# Nanobody substitutions against an Amycolatopsis DUF6193 protein

The target was a DUF6193 family natural product biosynthesis protein from an unclassified Amycolatopsis.

Target sequence: MVLYPEVEAAGTLLAAFRDVLGPDVHLEEMPAWPGRNVVARGRDRSVDTVLGSEKRVFLLQFWARRIHYASGQTADLAAAAGAARDWVAGATPDAMRAAWPFARFGDWADACERGEGVEYMWQQYFAYRDRAPQLVPLRRFIELAMAEPRLRSRYPFTSHGTLGLRPAAEPSPSLGVWVTPGRDGGFRVRGPDREEVRVPDAEAAVARVVSLIG

Starting nanobody, numbered sequentially: QVQLQESGGGLVQAGGSLRLSCATSTHISSDYAIAWFRQAPGKEREFVAVLILEADIKDYANSVKNRFTISRDNAKNTVYLQMNSLKPEDTAVYYCAAGNKAYFLRGYEDEFNWGQGTQVTVSS

Structure prediction before any mutation:
């Protein structure tokens, strides 16, 4: 059974998108996945579309200013192409939800549209601090960091049970500060020079992080 | 976030087969891609295979197409790389990595969690 007869007829997914959209949308390919991907691109927006390998699906990723806003999937080529066109043309998350419900624009997308991605992530860390396994040991640190303007203005992320900070919601290098909870309620705080100190509690960890980032 | 542990490497003669496993520390959501990379001595690390979980999308480097297969066992939180018809050129340390699927598509590997690697050696 041929999963994508229209893609085979056009030669590539990009060509199939071109057939649906005409010449007015900028389309390109990523180097990986030749023939099986297409990127629609606008001023500061883009949509990556790739083909499913074992069943018919067009998988879309919606981007603005290097921030990932939403994912979606559909079996309908015209829907995939139309959603990509509308997003790169500037449609709001509300308009996307209304026209293309398979594109899952949620609260993160709304926050990012308002420039509130950092605030949103701290609120998520706070909301799940008692039950997300990577956040439970950081519970008290999260509570105190949100009360500290110099920390709550920075984007939090976790890796291997350790919390780091970066300047903003856009992907970027970390500030080089890492907070690792210990078993006894203490913390290890590593700075940009890779020197690590042990501190006895979350209050001291916040103070140390503030001193490291200025 | 997710911790990864590779296993299944070893020494095998050319033409043989191995299956690598990448066990994840927790259940991983459809937001993830899990990929295999390899690094031979004196070479840069290269892409081998990827599984994007949301739509079960798979892709492979040209050098391994039709010989390697990536798959998942959801009950065991494990992704596998079945390697058939092995060649001496496949000798490398194999790493699994996991990250957000959107970032994988853009090549943002710095955002991934990486395993420690498992050695595969294919003798002539």
């Amino acid at each position: 059974m041929v999963l994508y007869p229209e893609v085979e007829a056009a030669g590539t997914l990009l060509a199939a998108f071109r057939d649906v959209l005409g010449p007015d949308v900028h389309l390109e390919e990523m180097p990986a996945w030749p023939g099986r991907n297409v990127v629609a691109r606008g001023r500061d927006r883009s949509v990556d579309t790739v083909l499913g390998s074992e069943k018919r699906v067009f998988l879309l990723q919606f981007w603005a200013r290097r921030i990932h806003y939403a994912s979606g999937q559909t079996a309908d080529l015209a829907a995939a192409a139309g959603a990509a066109r509308d997003w790169v043309a500037g449609a709001t998350p509300d308009a996307m939800r209304a026209a293309w419900p398979f594109a899952r624009f949620g609260d993160w997308a709304d926050a990012c549209e308002r420039g509130e991605g950092v605030e949103y992530m701290w609120q998520q860390y706070f909301a799940y601090r008692d039950r997300a396994p990577q956040l439970v040991p950081l519970r008290r640190f999260i509570e105190l960091a949100m009360a500290e303007p110099r920390l709550r203005s920075r984007y939090p992320f976790t890796s291997h049970g350790t919390l780091g900070l970066r300047p903003a919601a856009e992907p970027s290098p970390s500030l080089g500060v890492w907070v690792t909870p210990g078993r006894d309620g203490g913390f290890r705080v590593r700075g940009p020079d890779r020197e690590e100190v042990r501190v006895p509690d979350a209050e001291a960890a916040v103070a140390r992080v503030v001193s490291l980032i200025g | 976030q997710v911790q990864l542990q590779e296993s299944g490497g070893g020494l095998v003669q050319a033409g043989g087969s191995l299956r690598l496993s990448c066990a994840t520390s927790t259940h991983i959501s459809s937001d993830y891609a899990i990929a295999w990379f390899r690094q031979a001595p004196g070479k840069e690390r290269e892409f081998v295979a990827v599984l994007i979980l949301e739509a079960d999308i798979k892709d492979y480097a040209n050098s391994v197409k039709n010989r390697f297969t990536i798959s998942r066992d959801n009950a065991k939180n494990t992704v596998y790389l079945q390697m058939n018809s092995l060649k001496p050129e496949d000798t490398a340390v194999y790493y699994c990595a996991a990250g957000n699927k959107a970032y994988f598509l853009r090549g943002y590997e710095d955002e991934f969690n990486w395993g420690q690697g498992t050695q595969v050696t294919v003798s002539s």

All structures and binding outcomes here were computed, and none was checked by experiment.

## Mutant 1: E54M and R106F

Binder Glu54 touched target Leu59, hydrogen-bonded to Gln73 and paired with Arg104. Binder Arg106 formed a salt bridge with target Asp48, hydrogen-bonded to Ser46 and lay against Trp63.

Predicted affinity fell sharply. No reliable complex emerged, possibly because the hydrophobic replacements could sustain neither salt bridge.

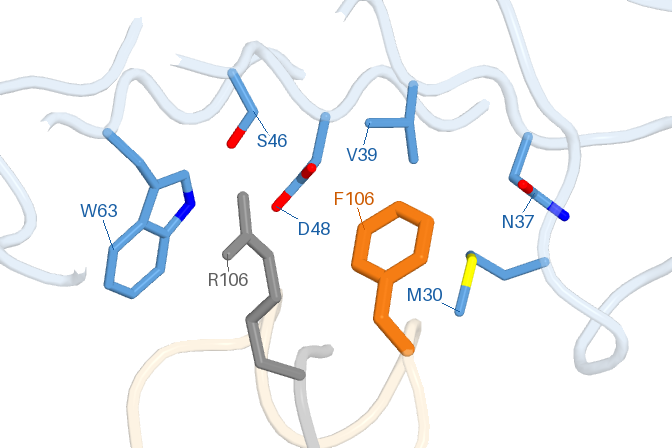
R106F (old side chain gray, new orange) is shown with target residues in blue, including Ser46, Asp48 and Trp63. Throughout, dashed lines are the polar contacts of just the one model drawn; the description keeps to bonds found in a majority of the models.

## Mutant 2: R106F and E111Y

This mutant replaced two CDR3 charges, Arg106 and Glu111, the respective partners of target Asp48 and Arg166.

The pair was predicted to be very harmful, and the nanobody could not be placed with confidence. Lost charge pairing was again a plausible cause.

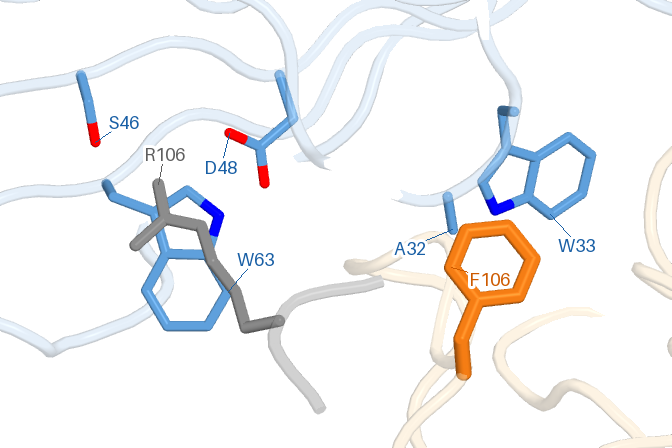
R106F is overlaid on the baseline pose near target Ser46, Asp48 and Trp63.

## Mutant 3: V50L, I52W and D56K

In CDR2, Val50 touched target Trp33, and binder Ile52 met both Trp33 and Leu59. Binder Asp56 sat near the like-charged target Glu54.

These substitutions were expected to hurt badly. With no dependable binding geometry, contacts could not explain why, although crowding by the tryptophan was one possibility.

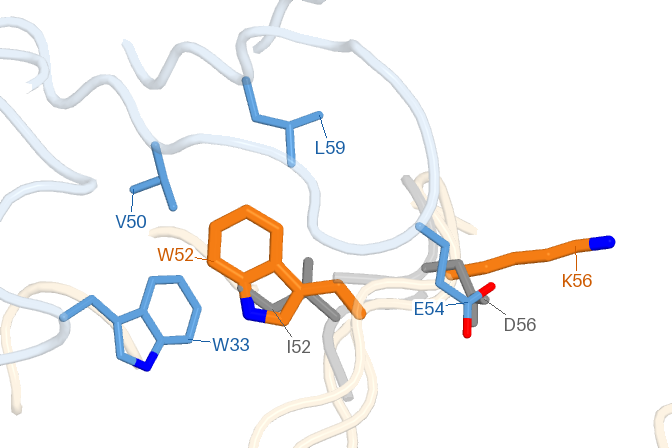
I52W and D56K appear with target Trp33, Val50, Glu54 and Leu59.

## Mutant 4: L105I

Leu105 in CDR3 rested against target Trp33, Val50 and Gln61.

Predicted affinity rose, and this mutant became the baseline. Ile105 kept target Val50 and Gln61 but exchanged Trp33 for Met30. Branching closer to the backbone probably fitted this largely nonpolar patch better.

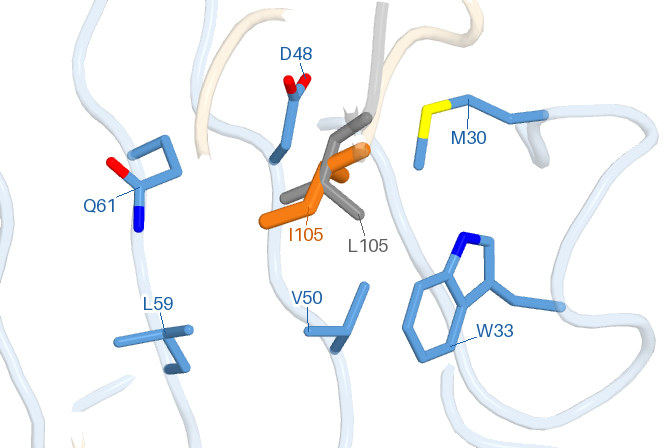
L105I is shown among target Met30, Trp33, Val50 and Gln61.

## Mutant 5: D59E

Asp59 in CDR2 touched target Trp33 and formed a salt bridge with Arg36.

The substitution was predicted to be harmless but brought no clear gain, so it was not kept. Glutamate made the same contacts, suggesting that either acid could reach.

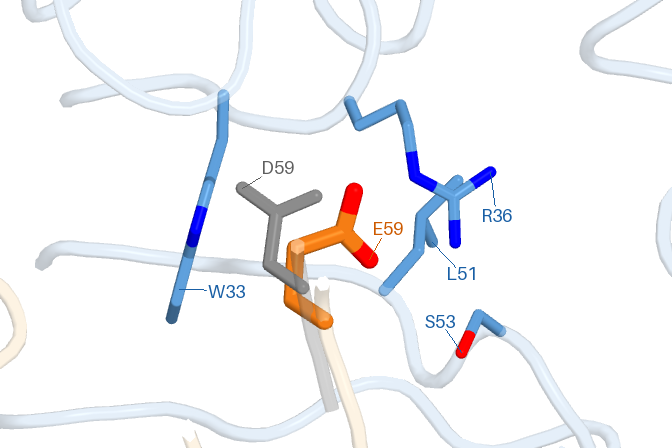
D59E is drawn beside target Trp33 and Arg36.

## Mutant 6: S30I, K101Y and E111G

Ser30 in CDR1 had no lasting target contact. Binder Lys101 touched target Gln61 near the like-charged Arg104, while binder Glu111 only grazed target Pro171 in this baseline.

Together they lowered predicted affinity. Tyr101 met target Leu59 and hydrogen-bonded to Gln61, while binder Ile30 and Gly111 made no stable contacts. The salt bridge from binder Asp59 to target Arg36 disappeared. That loss, or glycine's flexibility, may have outweighed the new packing.

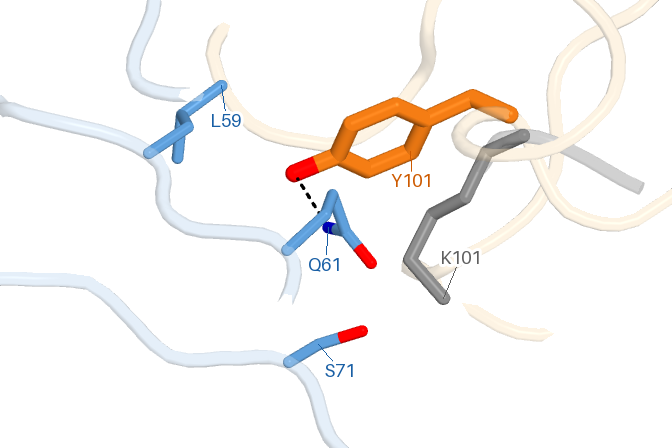
K101Y appears with target Leu59, Gln61 and Ser71.

## Mutant 7: I57S and E111N

Ile57 in CDR2 lay against target Gly52, Val57 and Leu59, and binder Glu111 brushed target Pro171.

Predicted affinity held about level, leaving the baseline unchanged. Ser57 hydrogen-bonded to the backbone of target Leu51, and binder Asn111 to that of target Ser172. New polar contacts may have roughly offset the lost hydrophobic packing.

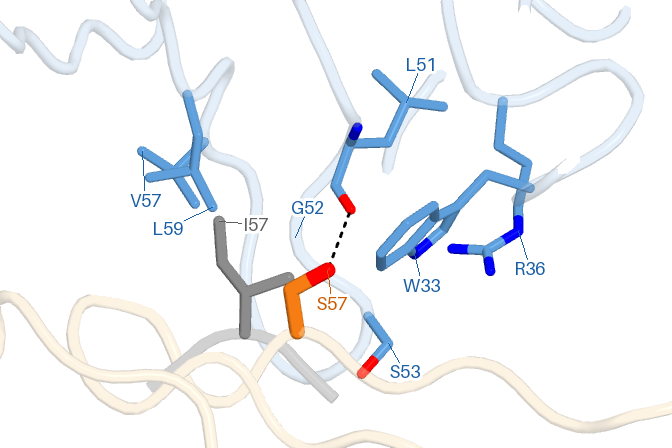
I57S is shown near target Leu51, Gly52, Val57 and Leu59.

## Mutant 8: V50W, D59E and E111N

Binder Val50 and Asp59 both touched target Trp33, with the aspartate also pairing with target Arg36. Binder Glu111 scarcely reached target Pro171.

This combination was predicted to be helpful, and all three substitutions joined the baseline. Trp50 offered target Trp33 a broader aromatic surface, and binder Glu59 preserved the salt bridge. Asn111 met target Pro171 and hydrogen-bonded to the Ser172 backbone.

Nearby, binder Tyr103 gained a hydrogen bond to target Arg166, and binder Tyr108 settled against target Trp63 and Pro171. Better seating of CDR3 may have contributed, but no single substitution could be credited.

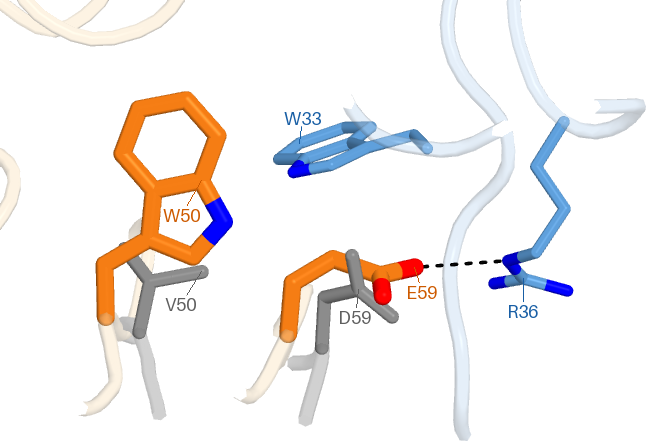
V50W and D59E are drawn with target Trp33 and Arg36.

## Mutant 9: Y108E

The ring of binder Tyr108 contacted target Trp63 and Pro171.

Glutamate here was expected to hurt. It found no steady partner, and binder Tyr103 lost its bond to target Arg166. The two target rings probably favored an aromatic neighbor over a carboxylate, which is costly to remove from water.

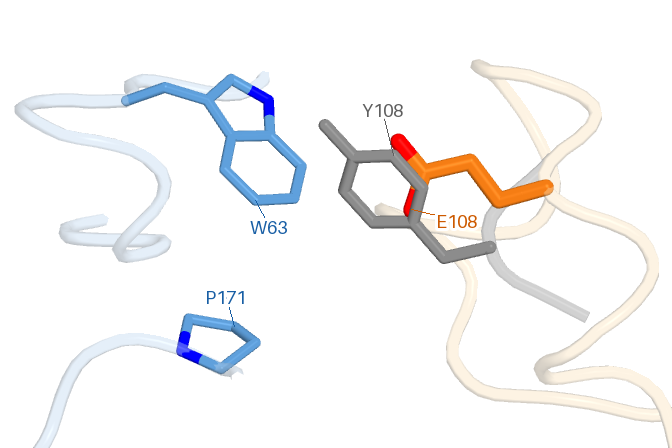
Y108E appears beside target Trp63 and Pro171.

## Mutant 10: I57V, Y103N and R106L

Binder Ile57 touched target Gly52 and Leu59. In CDR3, Tyr103 engaged target Trp63, Pro171 and Arg166, while Arg106 held target Ser46, Asp48 and Trp63.

A steep fall in predicted affinity followed, with no trustworthy pose. Removing two large CDR3 side chains around target Trp63 was a likely cause, though the effects were not separated.

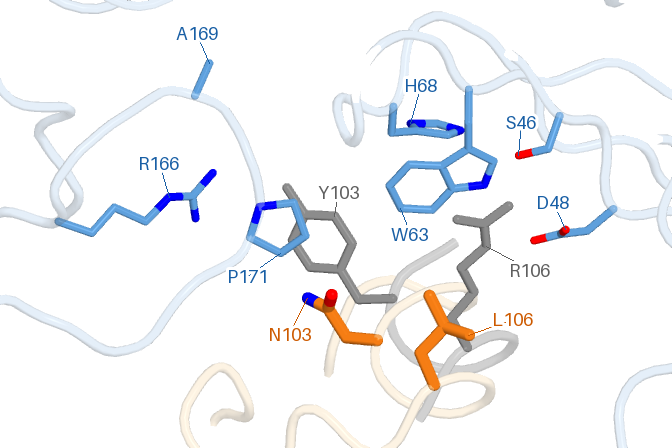
R106L and Y103N are overlaid on the baseline pose near target Asp48, Trp63, Arg166 and Pro171.

## Mutant 11: Y103Q

Binder Tyr103, which leaned on target Trp63 and Pro171 and hydrogen-bonded to Arg166, was now replaced alone.

The change was predicted to be harmful. Gln103 only skimmed target Trp63 and lost the other partners. A polar amide apparently could not replace a ring that both packed and positioned a hydroxyl.

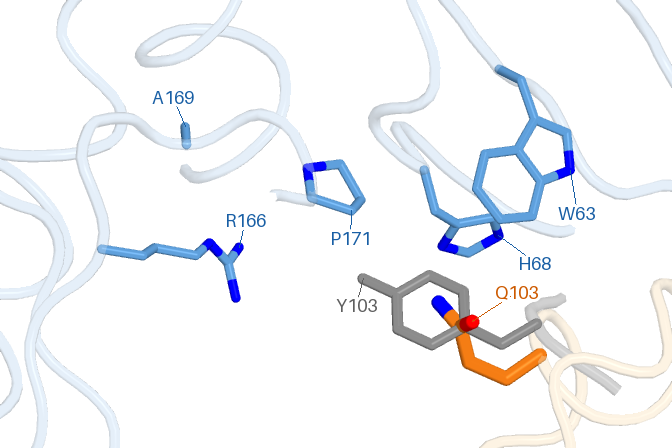
Y103Q is shown with target Trp63, Arg166 and Pro171.

## Mutant 12: I28L and I57S

Ile28 in CDR1 made no persistent target contact, while binder Ile57 rested on target Gly52 and Leu59.

Predicted affinity rose, and both substitutions were carried forward. Leu28 still lacked a steady partner, but Ser57 hydrogen-bonded to the backbone of target Ser53. That bond may have helped compensate for a lost salt bridge between binder Lys58 and target Glu54.

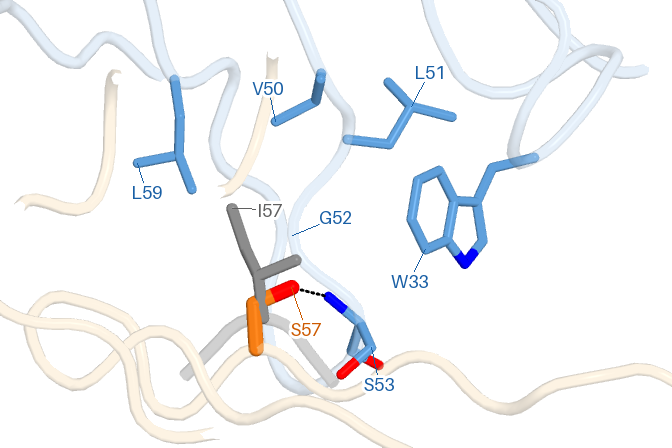
I57S is drawn near target Gly52, Ser53 and Leu59.

## Mutant 13: D56G, E59D and D110S

Binder Asp56 lightly touched target Ser53 and Glu54. Binder Glu59 engaged target Trp33 and Arg36, and Asp110 in CDR3 lay against target Pro173.

The trio was expected to hurt greatly. Gly56 remained peripheral, Asp59 kept target Trp33 but lost the salt bridge, and binder Ser110 only grazed target Ser172 and Pro173. Aspartate had reached target Arg36 in earlier designs, so any penalty for its shortness probably depended on binder Trp50 or the accompanying substitutions.

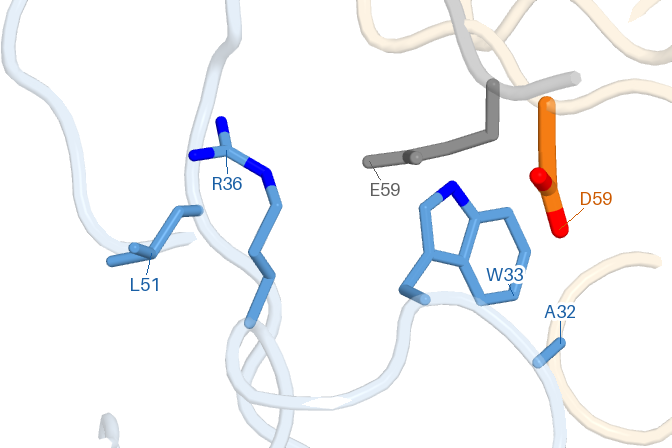
E59D appears with target Trp33 and Arg36.

## Mutant 14: R106N

Binder Arg106 paired with target Asp48, bonded to Ser46 and lay along Trp63, despite the nearby positive charge of target Arg41.

On its own, this substitution made predicted affinity fall drastically, and no convincing complex remained. Like phenylalanine and leucine before it, asparagine lacked the charge and reach that this site seemed to require.

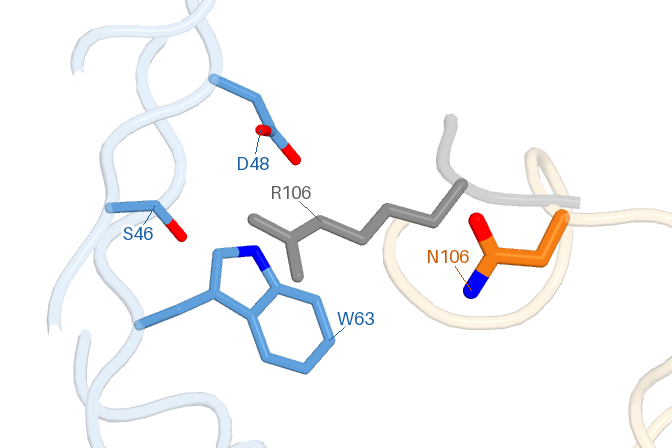
R106N is overlaid on the baseline pose beside target Ser46, Asp48 and Trp63.

## Mutant 15: S57I

Binder Ser57, hydrogen-bonded to the backbone of target Ser53, was returned to isoleucine.

The reversal was predicted to be harmful. Ile57 contacted target Leu51, Gly52 and Leu59. Binder Lys58 regained its salt bridge, but the hydrogen bonds from both positions to target Ser53 vanished. In this background, close polar pairing with the target loop appeared to matter more than added packing.

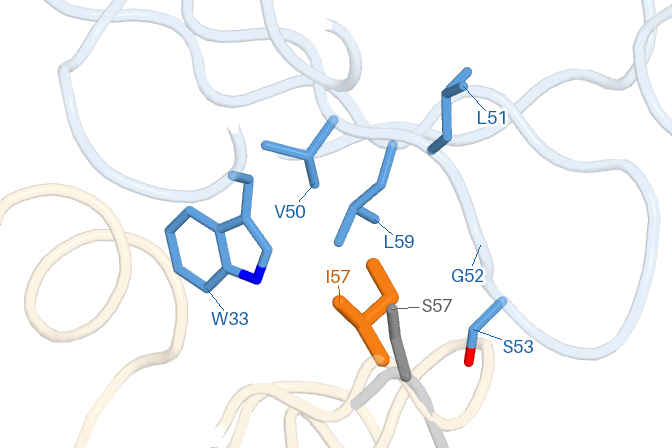
S57I is shown among target Leu51, Gly52, Ser53 and Leu59.

## Final design and target preferences

Mutant 12 was the best overall, carrying I28L, V50W, I57S, D59E, L105I and E111N. Its interface was modelled with confidence, and its predicted affinity was far above that of the starting nanobody.

Final sequence: QVQLQESGGGLVQAGGSLRLSCATSTHLSSDYAIAWFRQAPGKEREFVAWLILEADSKEYANSVKNRFTISRDNAKNTVYLQMNSLKPEDTAVYYCAAGNKAYFIRGYEDNFNWGQGTQVTVSS

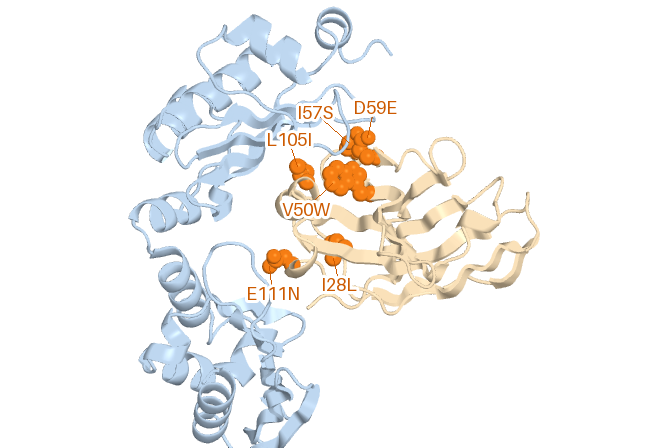
The final complex shows the target in pale blue and the binder in pale orange, with substituted side chains as orange spheres.

In CDR3, the predictions favored arginine at 106 facing target Asp48, tyrosines at 103 and 108 against target Trp63 and Pro171, and isoleucine at 105 near target Met30 and Val50. In CDR2, they preferred a small, hydrogen-bonding serine at 57, at least in the final background. Binder Trp50 and Glu59 around target Trp33 and Arg36, together with binder Asn111 at the target Ser172 backbone, were supported as a group. Binder Leu28 was never tested apart from its pairing with I57S and the later reversal, and had no evident interface role.

Above all, the predictions argued against replacing binder Arg106, and they also disfavored exchanging Tyr103 or Tyr108 for a nonaromatic polar residue. Substituting binder Ile52, Glu54, Asp56, Lys101 or Asp110 was expected to hurt in the combinations tried, which left their individual roles uncertain.